A tyrosine sits on a β-strand of the target, flanked by loops that carry acidic side chains, and offers a partner both an aromatic ring and a hydroxyl group. The target is a SMI1/KNR4 family (SUKH-1) protein from Flavobacteriaceae, possibly a single domain of it. The binder is a 66-residue minibinder that meets it with two helices.

Target: MIQFEIENELITQEELEEFEQQLDGLKLPEDYKAHMLKYNGGITIEDYICGDNENIKFMYFLPIKYGSDTMENSLIAREDVLPINDIYIGAVRGGELCMSLGENNGSIYVFYSDGERIDLASSFTEFINGLSLM

Starting binder: MSEEELALIEARLEALEEFLSEQFERVRAGRGSLSPEELERARRAVGEARGAYLLARAAVYRRRRQ

Backbone model:
Amino acid sequence: MIQFEIENELITQEELEEFEQQLDGLKLPEDYKAHMLKYNGGITIEDYICGDNENIKFMYFLPIKYGSDTMENSLIAREDVLPINDIYIGAVRGGELCMSLGENNGSIYVFYSDGERIDLASSFTEFINGLSLM
Amino acid sequence: MSEEELALIEARLEALEEFLSEQFERVRAGRGSLSPEELERARRAVGEARGAYLLARAAVYRRRRQ
């Protein structure tokens, strides 16, 4: 079982809903929301790779509201970079973890600065279950 | 900002984030040389830099699409 560490102040259900309202009618997946209410982002104590890909090292999830680099900032930063229904949710070494919303039901991929993307999971839960110790 | 400058910033941010991750682990294990306050201050500074980097990258992408 993966242990996440809390780095930032936790958010309330109301604060999570406030963030969601900034998504222009898109909804966050319920499994992702449950994680965010419990950890508001989070790092791992040990090093994990994503989807059995030893080249993709998980770093952290972005917090909402409370933090120096937040989900709110990432909404501005995604403009003209990611597809319109996609958001940043965290980081891997050298890249960003992204989630597709809407009809894609929270699928997760890595986005790199050269434009390459690597699909990792069809849901947040699948992404978490795909983390393995380095 | 040029694409080369972005790549250099990204590489340095990656190294700093890994260094901070290691330092937090050491402090939790009681082997850290930095205080929790120093680590928190450093974490905030690096997070702010990453946020700024992502905004700068969006601006570079926007110019390339025009």

Every structure and outcome here is a computed prediction, untested by experiment. All mutations are in the binder, and each trial is compared with the working design, the best so far.

## Trial 1: Positions 28 and 59

Problem: Might the variant with Arg28Gln and Ala59Arg be expected to bind the target more poorly?

Solution: No; binding should be similar. Arg28, on helix 1, forms a salt bridge with target Glu5, which neutral glutamine cannot do. Ala59, on helix 2, has no steady partner. The variant cannot be placed reliably on the target, so contacts do not explain the tie. The starting design stays.

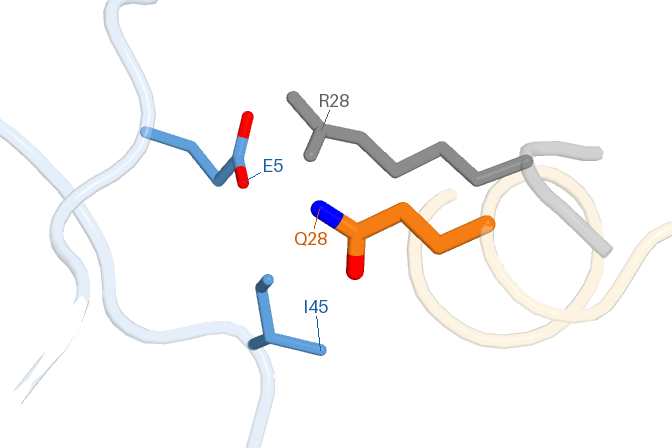
Arg28Gln near target Glu5 and Ile45, with the variant laid onto the earlier pose, the old side chain gray, the new one orange and target residues blue. Only one of the repeated predictions is pictured each time, with dashes for its possible hydrogen bonds; a bond that most other predictions lack is treated as absent in the text.

## Trial 2: Position 18

Problem: Would Glu18Val make the binder better?

Solution: Probably not; it looks worse. Glu18, on helix 1, lies against target Arg93 and pairs with its charge. Valine is uncharged and less suited to a helix. Either could matter, though the variant's pose is too uncertain to tell. The mutation is dropped.

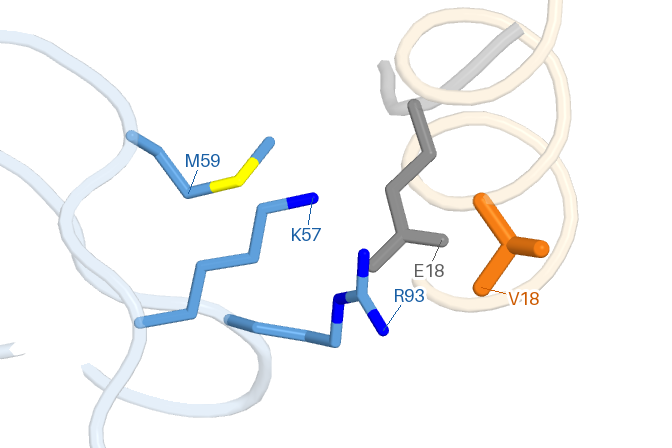
Glu18Val with target Lys57, Met59 and Arg93.

## Trial 3: Positions 41 and 44

Problem: What is the expected affinity change for the variant with Arg41Glu and Arg44Gln?

Solution: A large increase. On helix 2, position 41 has no steady partner before or after, and position 44 keeps its backbone hydrogen bond to target Ser68. The differences appear on helix 1: Phe24 settles against target Ile43 and Ile45, and Glu17 against target Met59, while Glu18 stops packing against target Arg93. The new packing may account for the gain, but how the mutations produce it is unclear. Both enter the working design.

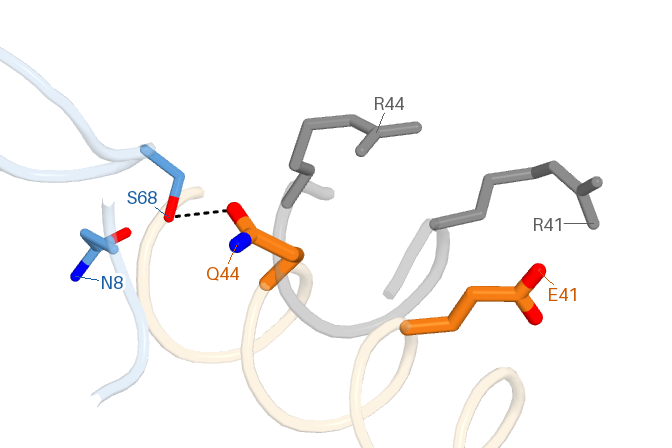
Arg44Gln and Arg41Glu with target Asn8 and Ser68.

## Trial 4: Position 51

Problem: Does Gly51Met strengthen predicted binding to the target?

Solution: Yes, greatly. Gly51, on helix 2, only grazes target Asp69 and Asn73. Methionine packs against both and reaches target Ser74, so its flexible side chain probably fills vacant space, and it also favors a helix more than glycine does. Binder Arg43 gains a salt bridge to target Asp69, and binder Arg57 trades a hydrogen bond with target Tyr88 for bonds to the backbone of Tyr112 and Ser113. Met51 joins the working design.

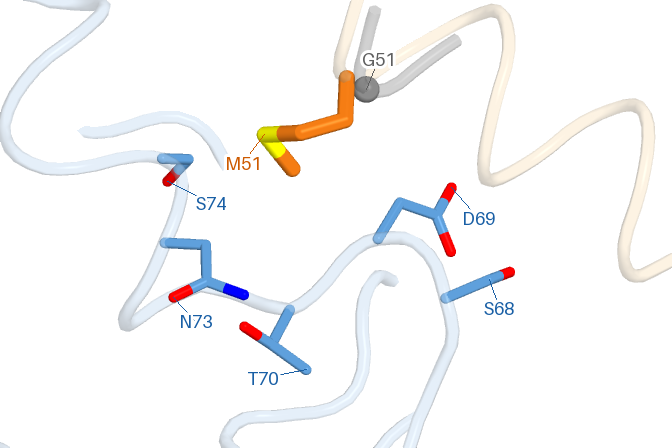
Gly51Met with target Asp69, Asn73 and Ser74.

## Trial 5: Positions 17 and 48

Problem: The variant with Glu17Gly and Glu48Lys is predicted to bind about as well as the working design. True or false?

Solution: False; it should bind far worse. Glu17 rests on target Met59 and hydrogen-bonds to the backbone of Gly94, whereas glycine holds neither. Lys48 packs against target Ser68, which the glutamate only brushed. The pose shifts and binder Ser21, Phe24 and Arg28 lose contacts, suggesting that helix 1 comes loose. Neither mutation is kept.

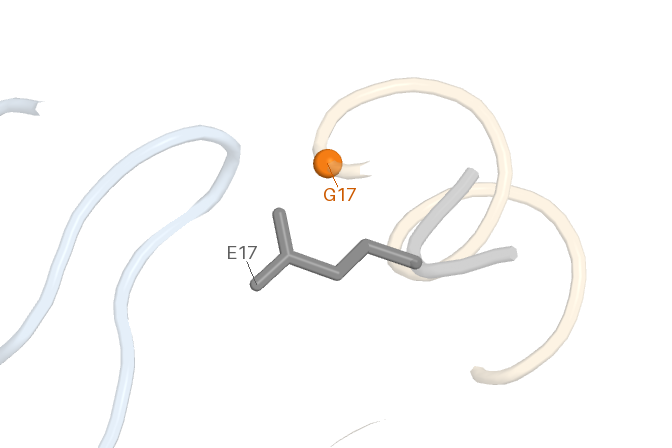
Glu17Gly, with the old binder laid onto the new pose and no target residue close enough to draw.

## Trial 6: Positions 10 and 57

Problem: Assess whether Glu10His with Arg57Ile damages predicted binding.

Solution: It does; binding suffers. On helix 1, His10 bonds to the backbone of target Gly94, where glutamate bonded to Ser113. On helix 2, Ile57 still packs against target Phe111 and Ser113 and adds Val81, but its hydrocarbon side chain cannot supply arginine's hydrogen bonds to the target backbone. Either change could be responsible, and both are dropped.

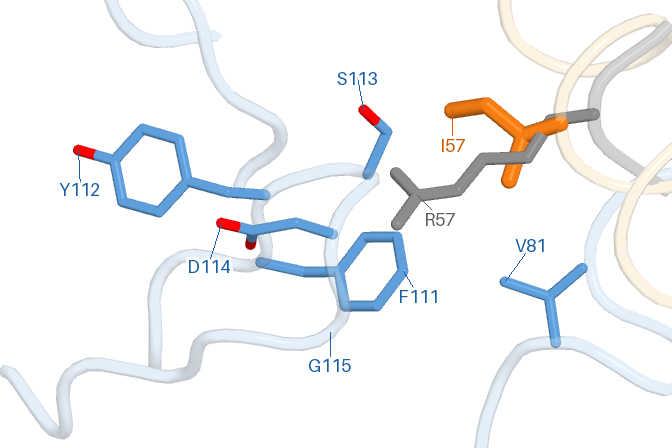
Arg57Ile with target Val81, Phe111, Tyr112 and Ser113.

## Trial 7: Position 47

Problem: Might the Gly47Arg variant be expected to bind more poorly?

Solution: Yes, poorer binding is expected. Gly47, on helix 2, lightly touches target Tyr60, Ser68 and Asp69. Arginine packs against Tyr60 and Asp69 and forms a salt bridge with target Glu7. However, binder Phe24 leaves target Ile43 and Ile45, and binder Arg28 stops packing on Ile45. Making room for a side chain here may disturb the fit elsewhere. Glycine stays.

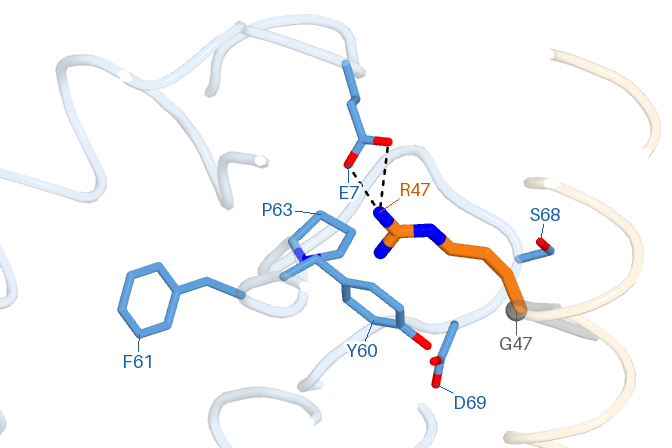
Gly47Arg with target Glu7, Tyr60, Ser68 and Asp69.

## Trial 8: Positions 21 and 43

Problem: Would Ser21Gln with Arg43His make the binder better?

Solution: Probably not; it looks worse. Gln21, on helix 1, preserves serine's hydrogen bond to target Arg93. His43, on helix 2, still lies against target Glu7 and Tyr60 and hydrogen-bonds to Glu7, but arginine's salt bridges to Glu7 and Asp69 disappear. A shorter, mostly neutral side chain plausibly suits this acidic spot less, although its effect is not isolated. The pair is set aside.

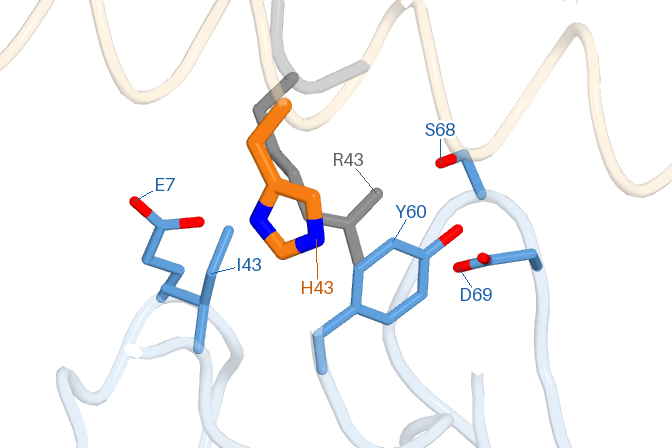
Arg43His with target Glu7, Ile43, Tyr60 and Asp69.

## Trial 9: Positions 21 and 46

Problem: What is the expected affinity change for Ser21Met with Val46Met?

Solution: A large decrease. Met21 packs against target Met59 and Arg93 but gives up the hydrogen bond to Arg93. Met46, on helix 2, leans on target Tyr60 as valine does. Binder Phe24 leaves target Ile45 and meets Met59 and Tyr60, so the added bulk may push helix 1 out of place. Neither methionine is kept.

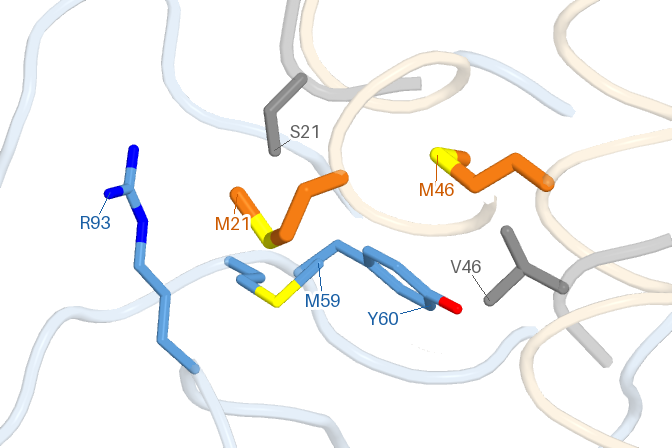
Ser21Met and Val46Met with target Met59, Tyr60 and Arg93, the old binder laid onto the new pose.

## Trial 10: Position 27

Problem: Does Val27Arg strengthen predicted binding?

Solution: No, it stays about the same. Val27, on helix 1, just brushes target Ile45, and arginine finds no steady partner, as expected at an interface's edge. Binder Arg57 swaps its bonds to the target backbone for bonds to target Tyr88 and Glu96, so it seems to have more than one workable arrangement. The working design is unchanged.

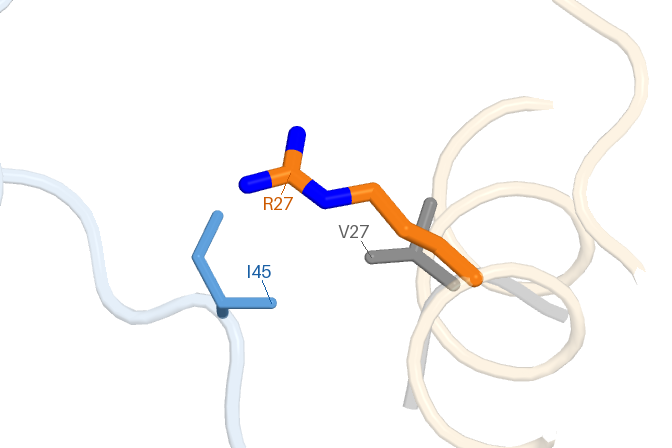
Val27Arg beside target Ile45.

## Trial 11: Positions 55 and 57

Problem: The variant with Leu55Glu and Arg57Glu should bind about as well as the working design. True or false?

Solution: False; it should bind far worse. Leu55, on helix 2, covers target Ala77, and Arg57 lies against target Phe111 and Ser113. No dependable pose emerges for the variant. Chemistry suggests why: one glutamate puts charge on a nonpolar contact, and the other brings negative charge near target Glu96. Both are discarded.

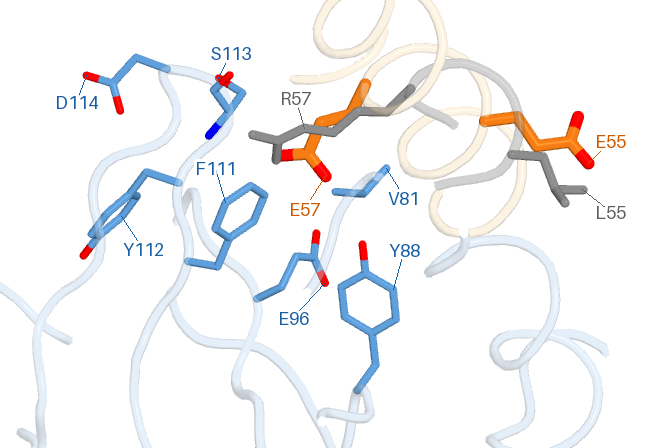
Arg57Glu and Leu55Glu with target Val81, Glu96, Phe111 and Ser113.

## Trial 12: Positions 47 and 53

Problem: Assess whether Gly47Arg with Tyr53Phe damages predicted binding.

Solution: It does, severely. Arg47 pairs with target Glu7 and Asp69, but binder Glu17, Ser21 and Phe24 lose contacts, and binder Glu25 and Glu40 approach the like charges of target Asp47 and Glu7. Position 53, on helix 2, hardly touches the target with either ring. The drop exceeds that of Gly47Arg alone, hinting that the tyrosine hydroxyl matters in a way its contacts do not reveal. Neither mutation is kept.

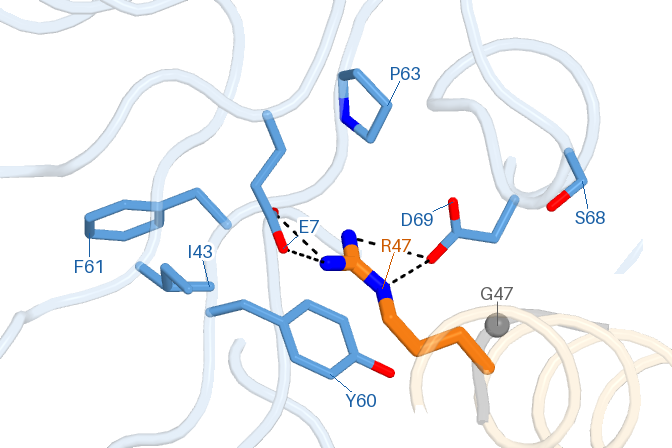
Gly47Arg with target Glu7, Ile43, Tyr60 and Asp69.

## Trial 13: Positions 17 and 62

Problem: Might the variant with Glu17Lys and Arg62Asp be expected to bind more poorly?

Solution: Yes, much poorer binding is expected. Lys17 loses target Met59 and Gly94 and merely grazes Ser68. On helix 2, Asp62 gives up arginine's salt bridge with target Asp80 and, in a shifted pose, pairs with target Arg93. The two charge reversals seem incompatible with the original placement, and both are dropped.

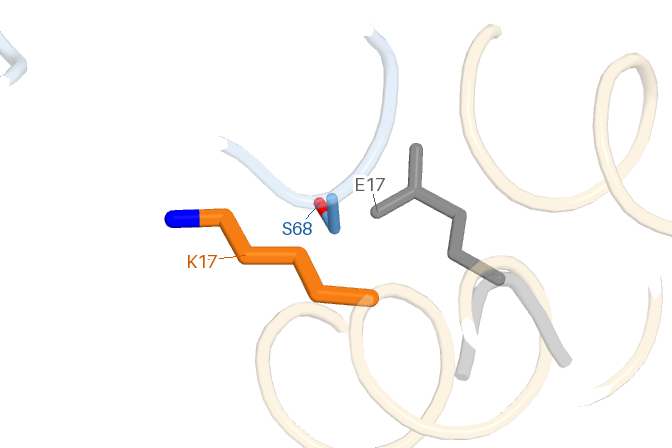
Glu17Lys near target Ser68, with the old binder laid onto the new pose.

## Trial 14: Positions 47 and 57

Problem: Would Gly47Arg with Arg57Lys make the binder better?

Solution: Probably not; it looks far worse. Arg47 again gains salt bridges while binder Phe24 loses both target isoleucines. Lys57 keeps the positive charge but packs only against target Val81, losing Phe111, Tyr112 and Ser113. Since Gly47Arg alone costs less, arginine's longer reach and flat hydrogen-bonding tip probably matter at 57. The working design stands.

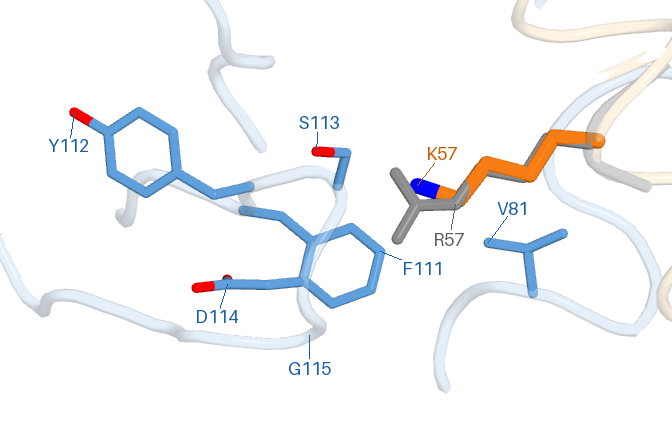
Arg57Lys with target Val81, Phe111, Tyr112 and Ser113.

## Trial 15: Positions 24 and 61

Problem: What is the expected affinity change for Phe24Gln with Tyr61Trp?

Solution: A large decrease. Phe24 covers target Ile43 and Ile45, whereas polar glutamine makes no lasting contact. On helix 2, Trp61 keeps tyrosine's contact with target Val81 and exchanges Asp80 for Phe111 and Gly115. Uncovering the isoleucines is a plausible cost, but the tryptophan may contribute too. Both are discarded.

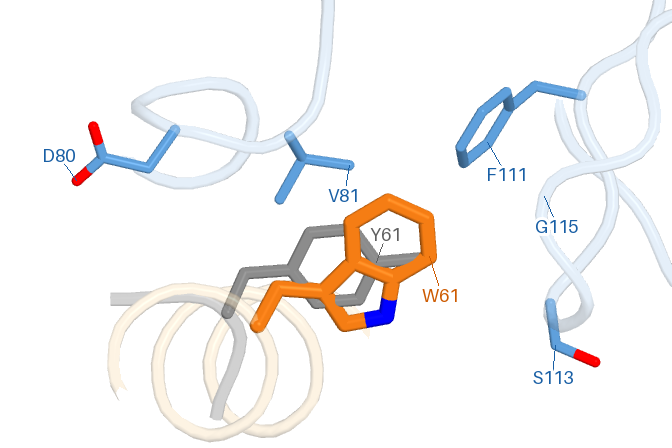
Tyr61Trp with target Asp80, Val81, Phe111 and Gly115.

## Trial 16: Position 62

Problem: Does Arg62Tyr strengthen predicted binding?

Solution: No, it gets much weaker. Arg62 packs against target Asp80 and pairs with its charge, while tyrosine finds no steady partner. Binder Arg57 also loses its bonds to the target backbone. This single mutation suggests that the salt bridge secures the end of helix 2. Arginine stays.

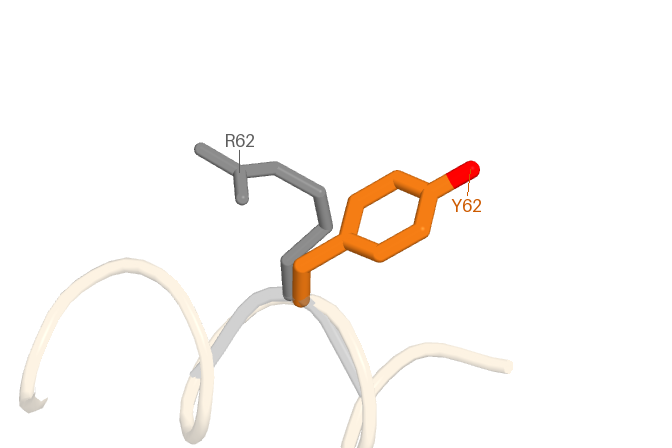
Arg62Tyr, with the old binder laid onto the new pose and no target residue near enough to show.

## Trial 17: Positions 47 and 55

Problem: The variant with Gly47Asn and Leu55Phe is predicted to bind about as well as the working design. True or false?

Solution: False; it should bind far worse. Asn47 hydrogen-bonds to target Tyr60 and packs against Asp69, while Phe55 adds target Ile76 to leucine's contact with Ala77. Yet binder Arg43 loses both Tyr60 and Asp69, so asparagine may be crowding out a more useful neighbor. The phenylalanine's share is unknown, and neither is kept.

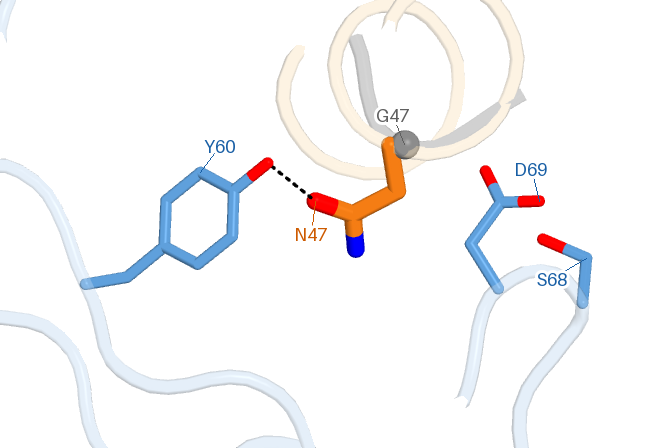
Gly47Asn with target Tyr60, Ser68 and Asp69.

## Trial 18: Positions 28 and 47

Problem: Assess whether Arg28Met with Gly47Ala damages predicted binding.

Solution: It does, badly. In the working design, Arg28 lies along target Ile45, Glu46 and Asp47, bonding to the Ile45 backbone and pairing with Asp47. Methionine only skims Glu46. Ala47 packs against target Tyr60 and Asp69, and binder Arg43 again loses both, so even a methyl group may be intrusive. Either mutation could explain the drop, and both are discarded.

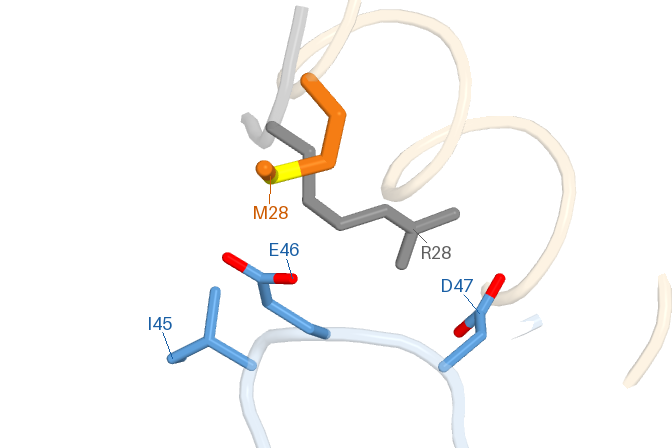
Arg28Met with target Ile45, Glu46 and Asp47.

## Trial 19: Position 17

Problem: Might the Glu17Tyr variant be expected to bind more poorly?

Solution: Yes, far poorer binding is expected. Tyrosine packs against target Ile43 and Met59 and bonds to the backbone of Met59 in place of Gly94. The pose shifts, and binder Glu10, Ser21 and Arg28 lose hydrogen bonds. The variants with glycine and lysine here also shift, suggesting that glutamate helps position helix 1. Glu17 stays.

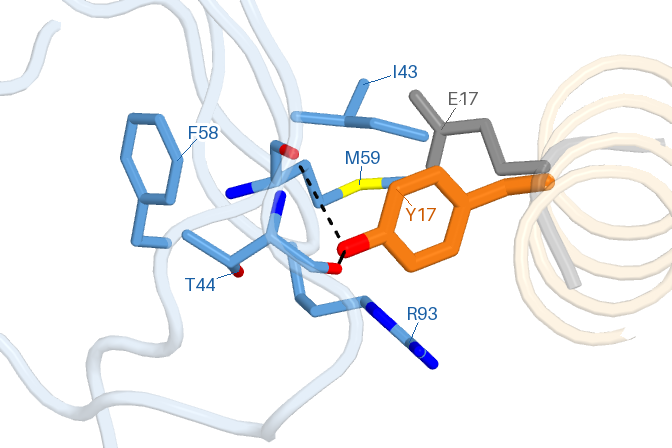
Glu17Tyr with target Ile43, Met59 and Arg93, the old binder laid onto the new pose.

## What the target wants

The best design comes from trial 4 and carries Arg41Glu, Arg44Gln and Gly51Met. It is predicted to bind far better than the starting design, with a confidently modelled interface.

Final binder: MSEEELALIEARLEALEEFLSEQFERVRAGRGSLSPEELEEARQAVGEARMAYLLARAAVYRRRRQ

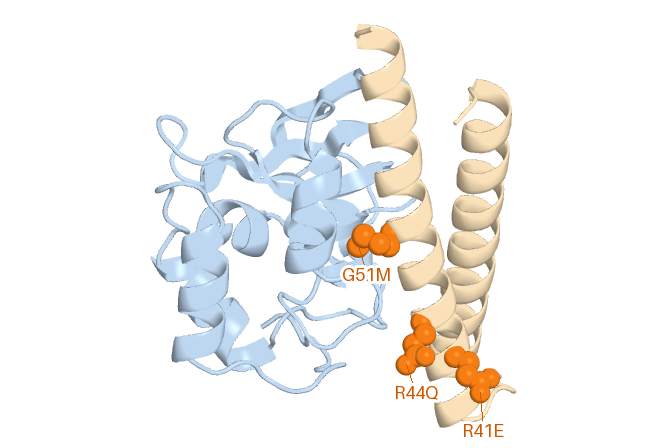
The final complex, with the target pale blue, the binder pale orange and side chains that differ from the start as orange spheres.

On helix 2, the predictions favor methionine at 51, filling the space by target Asp69, Asn73 and Ser74, and glycine at 47, beside target Tyr60. They favor keeping the arginines that meet the target's acidic groups: 43 for Glu7 and Asp69, 50 for Asp69 and Glu96, and 62 for Asp80. Arginine at 57 reaches the target backbone at Tyr112 and Ser113. Binder Val46, Leu54, Leu55, Ala58 and Tyr61 supply packing, and the Glu41 and Gln44 pair is favored over two arginines.

On helix 1, they favor glutamate at 17 for target Met59 and Gly94, serine at 21 to bond with target Arg93, a nonpolar ring at 24 over target Ile43 and Ile45, and arginine at 28 for target Asp47. Several of these preferences rest on paired mutations or on contacts alone, so the support is clearest at 17, 47, 51 and 62.

The predictions disfavor a side chain at 47, charge reversals at the interface, and new contacts gained by displacing established ones.